A binder must make up for the water it displaces, by burying nonpolar surface and finding new partners for polar groups. The problem here is to do so on a bacterial YgiT-type zinc finger protein, at a site that mixes greasy and charged side chains across strands, loops and a helix.

The target sequence: MKHICPNCEKITNVQHIKTDEDITIKGKRINVPVEYYRCLECGGEFDDPKSNHDPLAIAYKEYRRSHATGPV

The starting binder, a nanobody: QVQLVESVGGLVQPGDSLRLSCAASGPHVNSYTLAWFRQVPGKEREFVSHIDYDGDTDYADSVEGRFTISRDSAKRTVYLQMNTLAPEDTAAYYCAAAWTIGDPLSLPEVYQSWGQGTLVTVSS

Predicted structure:
């Protein structure tokens, strides 16, 4: 696919990558979906600034769901 | 996968300043905590400073007031400005990265990725 590569500073061919990665929240490993791009010209890896995909926010939300303190 | 590359260090005189940089590459690196550690041969890696994803910083007591950590999200780079260098600051300096919130960030085992290190020598 085509995407602006921030390292090349131009539109290049890029690969869309979808994987699962661990983020640690207060010592607990939280496995979350991660999406990004790899430029096929320079090999640079980057995320899409227009995406609402935020792995850190997903991990923190999952941490709070599974580690809530008290019934409220 | 996050990769870290430190700038070339240097040989300086006591009282001099030196600025180290570390280029971080990889997806989502701006949401990582970045840190500097240092190591004198024969000793354990020592915490120097960290900066989290929203810019909060902390320093080891031995460098507070003399060293400043900063990050540039557009360049995906963390910096260590080292002022008033002393021979005791002679060490290999390492950049480190962790994708984490709320962990004890002065502990090297929290960090998942490390640079190769760069030597800073302060002559006596």
């Amino acid at each position: 696919m085509k995407h602006i590569c921030p390292n090349c500073e131009k539109i290049t061919n890029v690969q869309h990558i979808k994987t699962d990665e661990d983020i640690t929240i207060k010592g607990k490993r939280i496995n979350v979906p991660v999406e990004y791009y790899r430029c096929l010209e320079c090999g640079g890896e980057f995320d899409d600034p227009k995406s609402n995909h935020d792995p850190l926010a997903i991990a923190y939300k999952e941490y709070r769901r599974s580690h809530a303190t008290g019934p409220v | 996968q996050v990769q870290l590359v430190e700038s070339v260090g240097g040989l300086v005189q006591p009282g001099d300043s030196l600025r180290l940089s570390c280029a971080a590459s990889g997806p989502h690196v701006n949401s990582y905590t970045l840190a500097w550690f240092r190591q004198v041969p024969g000793k354990e890696r020592e915490f120097v400073s960290h900066i989290d994803y929203d810019g909060d910083t902390d320093y080891a007591d031995s460098v507070e007031g003399r060293f400043t950590i900063s990050r540039d999200s557009a360049k995906r780079t963390v910096y260590l400005q080292m002022n008033t260098l002393a021979p005791e600051d002679t060490a290999a300096y390492y950049c480190a990265a962790a994708w984490t919130i709320g962990d004890p960030l002065s502990l090297p085992e929290v960090y998942q990725s490390w640079g190769q290190g760069t030597l800073v020598t302060v002559s006596s």

All structures are computed, and the outcomes come from predicted interface scores, not measured affinities. Numbering is sequential along each chain, not by an antibody scheme. Swaps are always in the binder, whose binding loops are CDR1, CDR2 and CDR3. Each trial modifies the running best, initially the starting design.

## Trial 1

In CDR1, Pro27 rests against target Tyr36 and Glu45; in CDR3, Asp103 lies against target Lys26 and hydrogen-bonds to the backbone of Lys26 and Gly27. What do Pro27Ile and Asp103Ile do together?

Result: The design ranks far lower, with no reliable pose. Isoleucine's side chain cannot hydrogen-bond, but either swap could be responsible.

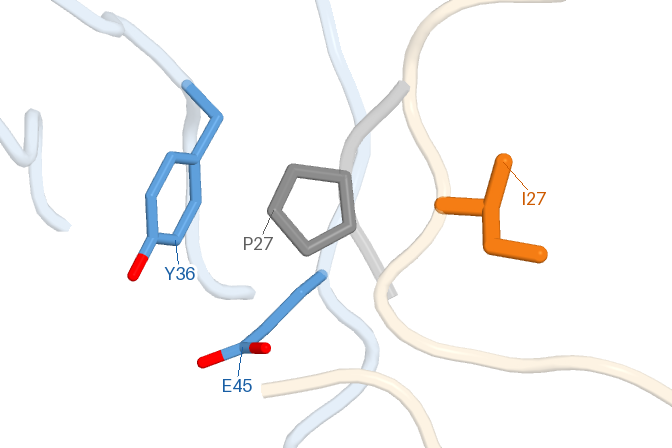
Pro27Ile laid onto the earlier pose near target Tyr36 and Glu45, with the old side chain gray, the new orange and target residues blue. Throughout, dashed lines are the polar contacts of just the one model drawn; the discussion ignores those that don't recur across predictions.

## Trial 2

Ile101 in CDR3 contacts target Ile25, Leu56 and Tyr60, and pairs backbone to backbone with Thr24 and Lys26. How does Ile101Val fare with Asp103Gln, beside target Lys26?

Result: The pair is far inferior by the score, and its placement is uncertain. Reduced nonpolar contact or the lost charge might matter.

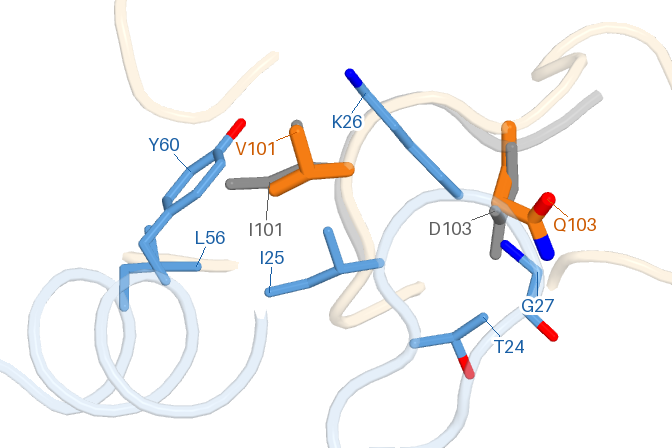
Ile101Val and Asp103Gln near target Ile25, Lys26 and Leu56.

## Trial 3

Gly26 in CDR1 only grazes target Glu45. What follows from Gly26Arg?

Result: Binding is much less likely, by the model, which finds no convincing arrangement. Despite the nearby acid, arginine may crowd the loop or alter its shape.

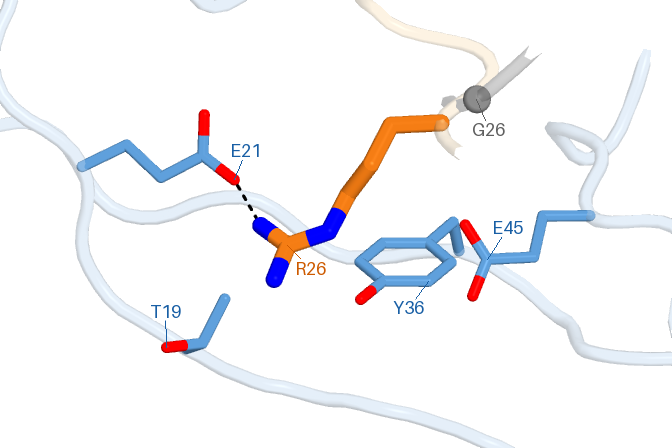
Gly26Arg near target Glu21, Tyr36 and Glu45.

## Trial 4

Ser31 in CDR1 touches target Leu56, while Gly102 in CDR3 brushes target Lys26. What about Ser31Thr with Gly102Ser?

Result: The combination is computed to be strongly unfavorable and lacks a dependable pose. Both swaps add bulk, and their effects cannot be separated.

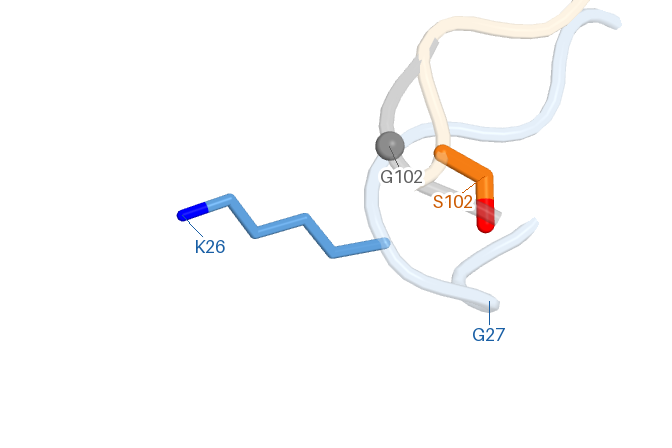
Gly102Ser near target Lys26 and Gly27.

## Trial 5

Gly26Ala adds a methyl near target Glu45, and Asp103Asn neutralizes the group bonded to the target's Lys26 and Gly27 backbone. How do they compare with the running best?

Result: They rank far lower, leaving the complex poorly defined. Lost loop freedom or lost charge could explain it.

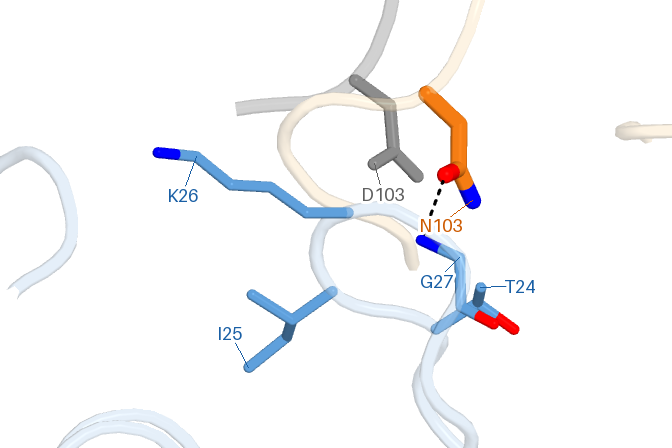
Asp103Asn near target Lys26 and Gly27.

## Trial 6

Pro27Ala removes the ring that meets target Tyr36 and Glu45. Does the ranking move?

Result: It stays about level, and the swap is not kept. Ala27 touches target Tyr36 and Phe46, suggesting that a small side chain can substitute for the ring.

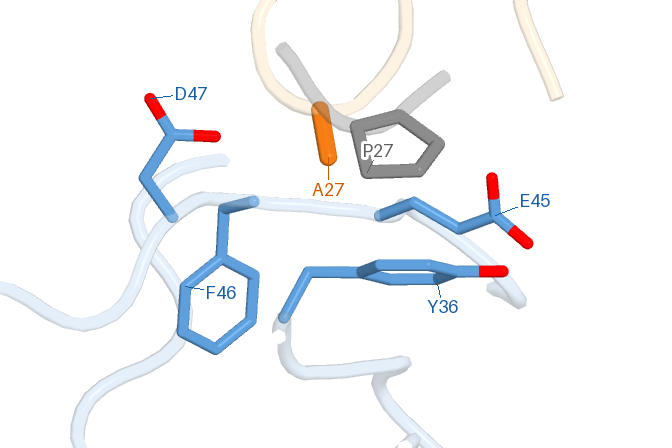
Pro27Ala near target Tyr36, Glu45 and Phe46.

## Trial 7

Gly26 makes only glancing contact with target Glu45. What happens with Gly26Ser?

Result: The variant is far inferior by the score, with no trustworthy pose. Since serine and arginine both fare badly, the loop may need a backbone conformation that glycine adopts most easily.

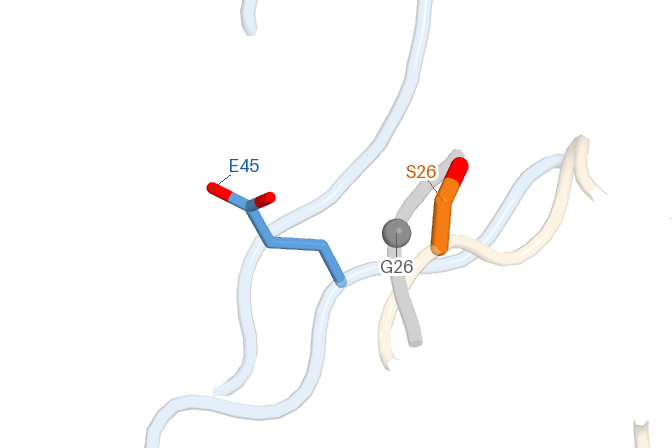
Gly26Ser laid onto the earlier pose near target Glu45.

## Trial 8

Ser31 lies against target Leu56, and Gly102 skims target Lys26. How does Ser31Lys do alongside Gly102Ser?

Result: This design is much less likely to bind, by the model, and cannot be placed confidently. Gly102Ser, shared with trial 4, is a suspect but is never tested alone.

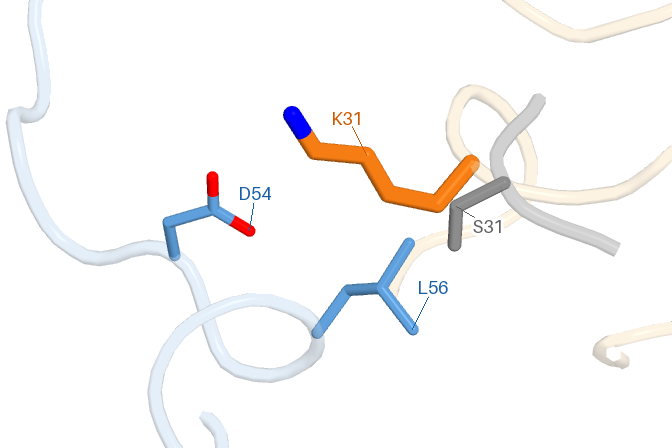
Ser31Lys near target Asp54 and Leu56.

## Trial 9

His28 in CDR1 contacts target Asp47 and Pro55, hydrogen-bonds to the backbone of target Glu35, and bonds to Asp47 through its own backbone. What does His28Pro do?

Result: It is computed to be very unfavorable, and no clear pose emerges. Proline has neither a polar side chain nor a backbone NH, so both bonds are probably lost.

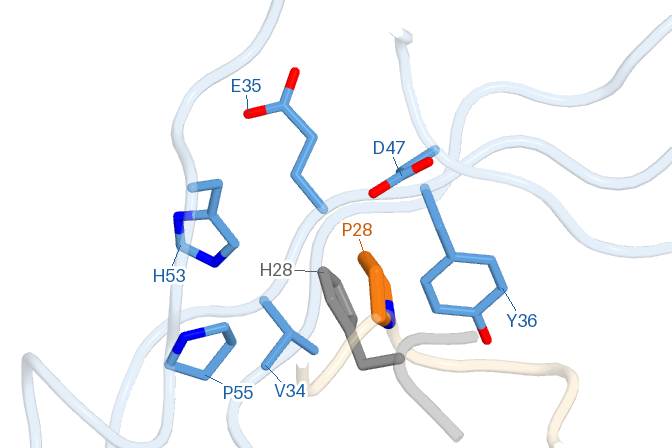
His28Pro near target Glu35, Asp47 and Pro55.

## Trial 10

Pro27Arg puts a positive charge where proline meets target Tyr36 and Glu45. Where does it rank?

Result: Far lower, with no settled binding position. Given that alanine is tolerated, arginine's size or charge seems a likelier cause than loss of the ring.

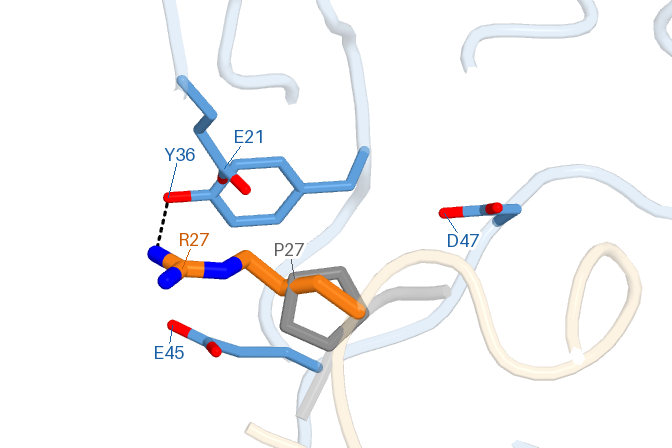
Pro27Arg near target Tyr36, Glu45 and Asp47.

## Trial 11

Ser31Gly strips away the side chain touching target Leu56. What is the effect?

Result: The design is inferior by the score. Gly31 scarcely reaches that leucine, so serine's modest contact appears useful, though glycine may also loosen the loop.

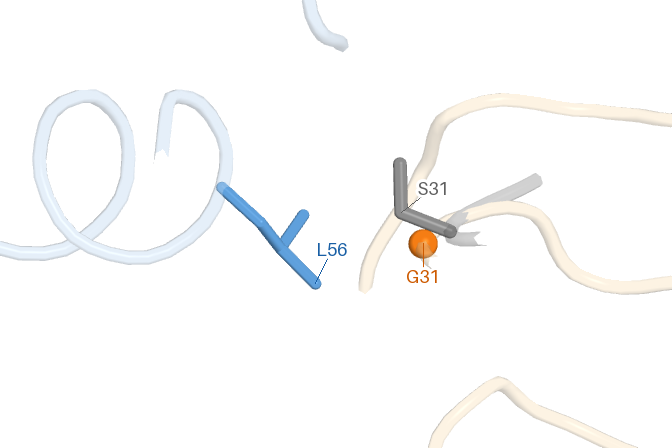
Ser31Gly beside target Leu56.

## Trial 12

Pro27 contacts target Tyr36 and Glu45, and Tyr53 in CDR2 leans on target Leu56. How do Pro27Lys and Tyr53Ile fare?

Result: By the model, binding is far less likely, and the pose is unresolved. Lysine resembles the arginine of trial 10, but Tyr53Ile may contribute too.

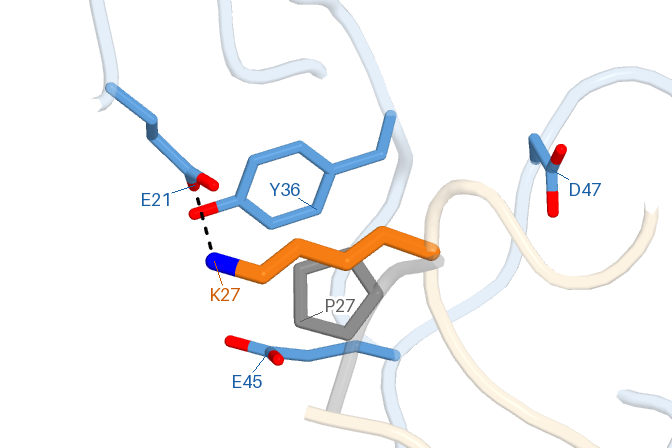
Pro27Lys near target Tyr36, Glu45 and Asp47.

## Trial 13

Ile101 sits among target Ile25, Leu56 and Tyr60, while Asp103 bonds to the neighboring target loop. What comes of Ile101Glu with Asp103Asn?

Result: The pair ranks far lower and yields no credible complex. Burying a carboxylate among greasy groups should be costly, although this trial does not isolate that effect.

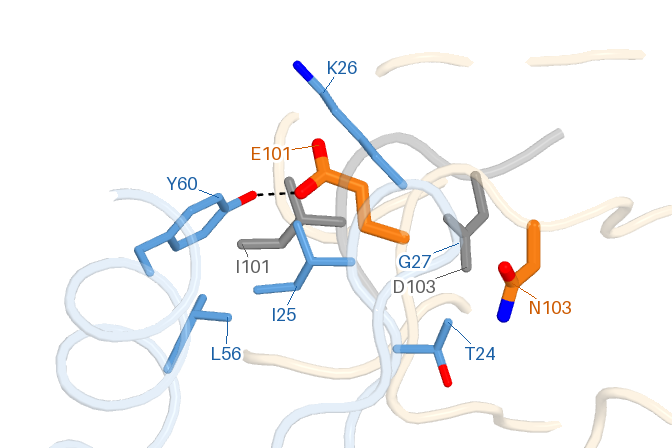
Ile101Glu and Asp103Asn near target Ile25, Lys26, Leu56 and Tyr60.

## Trial 14

Trp99 in CDR3 spans target Glu21, Ile23, Val34 and Pro55, and pairs with the backbone of Thr24. What if Trp99Tyr accompanies Asp103Tyr, next to target Lys26?

Result: The change is computed to be highly unfavorable, with no firm pose. A smaller ring may cover that patch poorly, or tyrosine may not suit position 103.

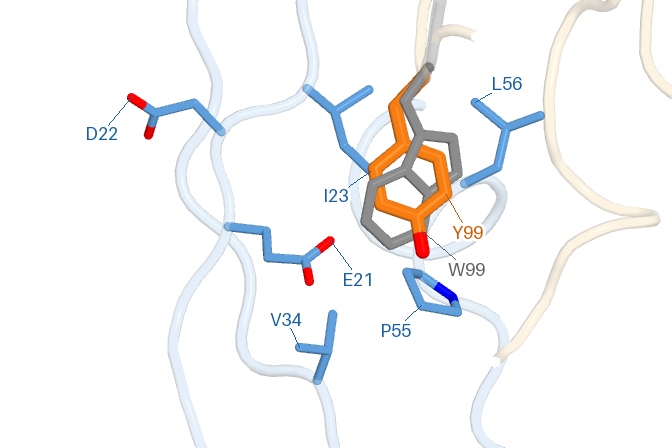
Trp99Tyr near target Glu21, Ile23, Val34 and Pro55.

## Trial 15

Asp103 bonds to the backbone of target Lys26 and Gly27, whereas Ser106, also in CDR3, has no steady target contact. What do Asp103Glu and Ser106Tyr do?

Result: The design ranks higher and becomes the running best, carrying both swaps forward. Glu103 keeps the bond to target Gly27 and trades the Lys26 contacts for packing against Thr24; Tyr106 has no lasting target contact. The longer acid may fit better, or tyrosine may support the loop, but neither can be credited alone.

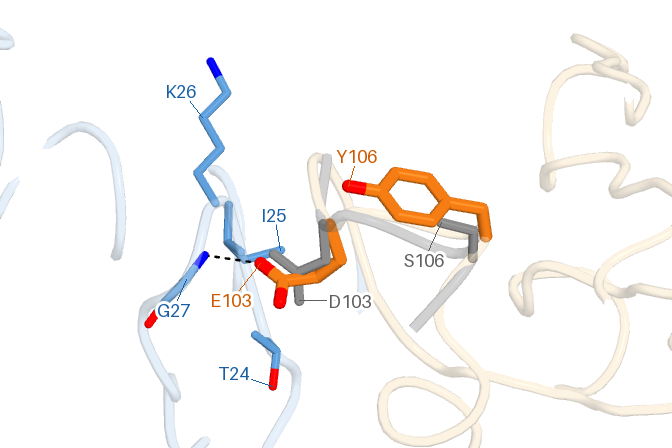
Asp103Glu and Ser106Tyr, with target Thr24, Lys26 and Gly27.

## Trial 16

Tyr53 rests on target Leu56. How does Tyr53Arg compare?

Result: It is superior by the score and joins the running best. Arg53 still contacts target Leu56 and adds a salt bridge to Asp54, the likely source of the gain. Binder Trp99 also picks up target Leu56 but loses its backbone bond to Thr24.

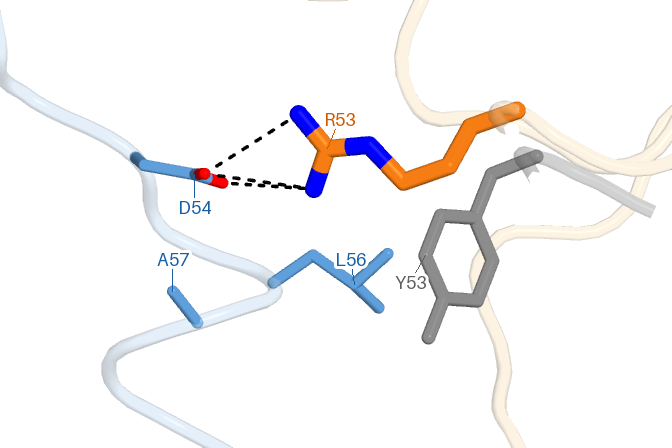
Tyr53Arg near target Asp54 and Leu56.

## Trial 17

Arg53 pairs with target Asp54 and lies along Leu56. What does Arg53Phe bring?

Result: The variant is much less likely to bind, by the model, and has no reliable placement. Phenylalanine cannot form the salt bridge, yet the earlier tyrosine held a pose without one, so a polar tip may also matter.

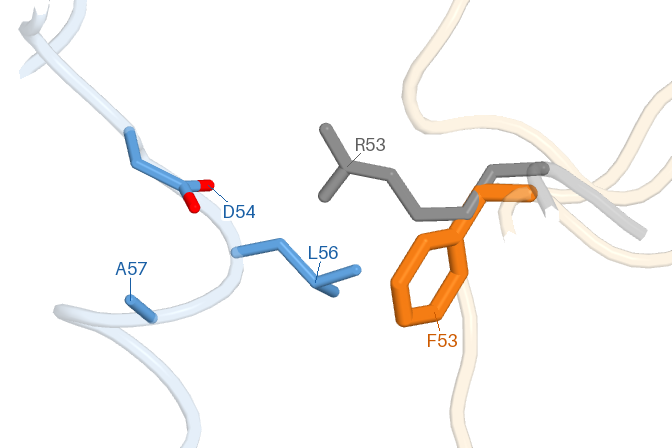
Arg53Phe near target Asp54 and Leu56.

## Trial 18

Ile101 nestles against target Ile25, Leu56 and Tyr60, and Gly102 just reaches target Lys26. What happens with Ile101Trp and Gly102Trp?

Result: The design ranks far lower, its pose uncertain. Two large rings may disrupt the close backbone pairing, though either might suffice.

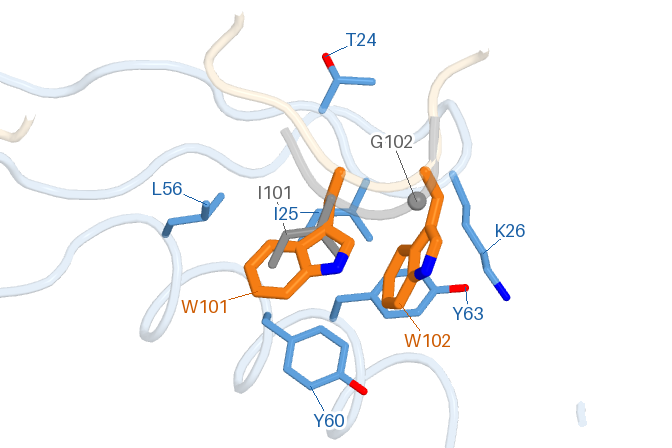
Ile101Trp and Gly102Trp near target Ile25, Lys26, Leu56 and Tyr60.

## Trial 19

In the running best, Pro27 touches target Tyr36, Glu45 and Phe46. How does Pro27Tyr fare?

Result: It is far inferior by the score and is dropped. Tyr27 contacts target Glu21, Val34 and Tyr36, and its backbone bonds to Glu45. Binder Trp99 regains its bond to target Thr24, and binder Glu103 gains packing and a hydrogen bond with target Lys26. These contacts do not explain the fall, though a preference for small residues at 27 would fit.

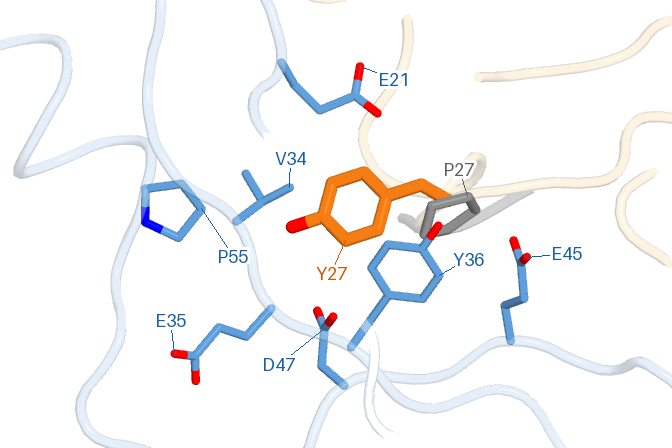
Pro27Tyr near target Glu21, Val34, Tyr36 and Glu45, with the old binder laid onto the new pose.

## What the target wants

The overall best comes from trial 16 and carries Tyr53Arg, Asp103Glu and Ser106Tyr. It ranks far higher than the start, with a moderately confident predicted interface.

Its sequence: QVQLVESVGGLVQPGDSLRLSCAASGPHVNSYTLAWFRQVPGKEREFVSHIDRDGDTDYADSVEGRFTISRDSAKRTVYLQMNTLAPEDTAAYYCAAAWTIGEPLYLPEVYQSWGQGTLVTVSS

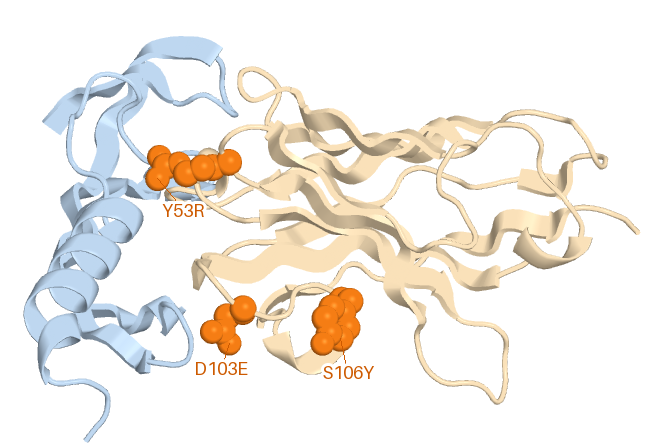
The final complex, with the target pale blue, the binder pale orange and side chains that differ from the start as orange spheres.

The predictions favor a CDR3 that combines nonpolar packing with hydrogen bonds to the target's backbone. Binder Trp99 covers target Ile23, Val34, Pro55 and Leu56; binder Thr100 bonds to target Thr24; and binder Ile101 pairs with that stretch while meeting target Ile25, Leu56 and Tyr60. At binder position 103 they favor an acid, best seen as glutamate together with Tyr106. Positions 99 and 101 to 103 change only in paired swaps, and 100 never changes, so their individual needs remain tentative.

Single swaps give firmer guidance. On the binder, the predictions favor arginine at 53 to reach target Asp54 and Leu56, glycine at 26, compact proline or alanine at 27, hydrogen-bonding histidine at 28, and serine over glycine at 31. They argue against adding a side chain at 26, a long or bulky one at 27, proline at 28 and phenylalanine at 53.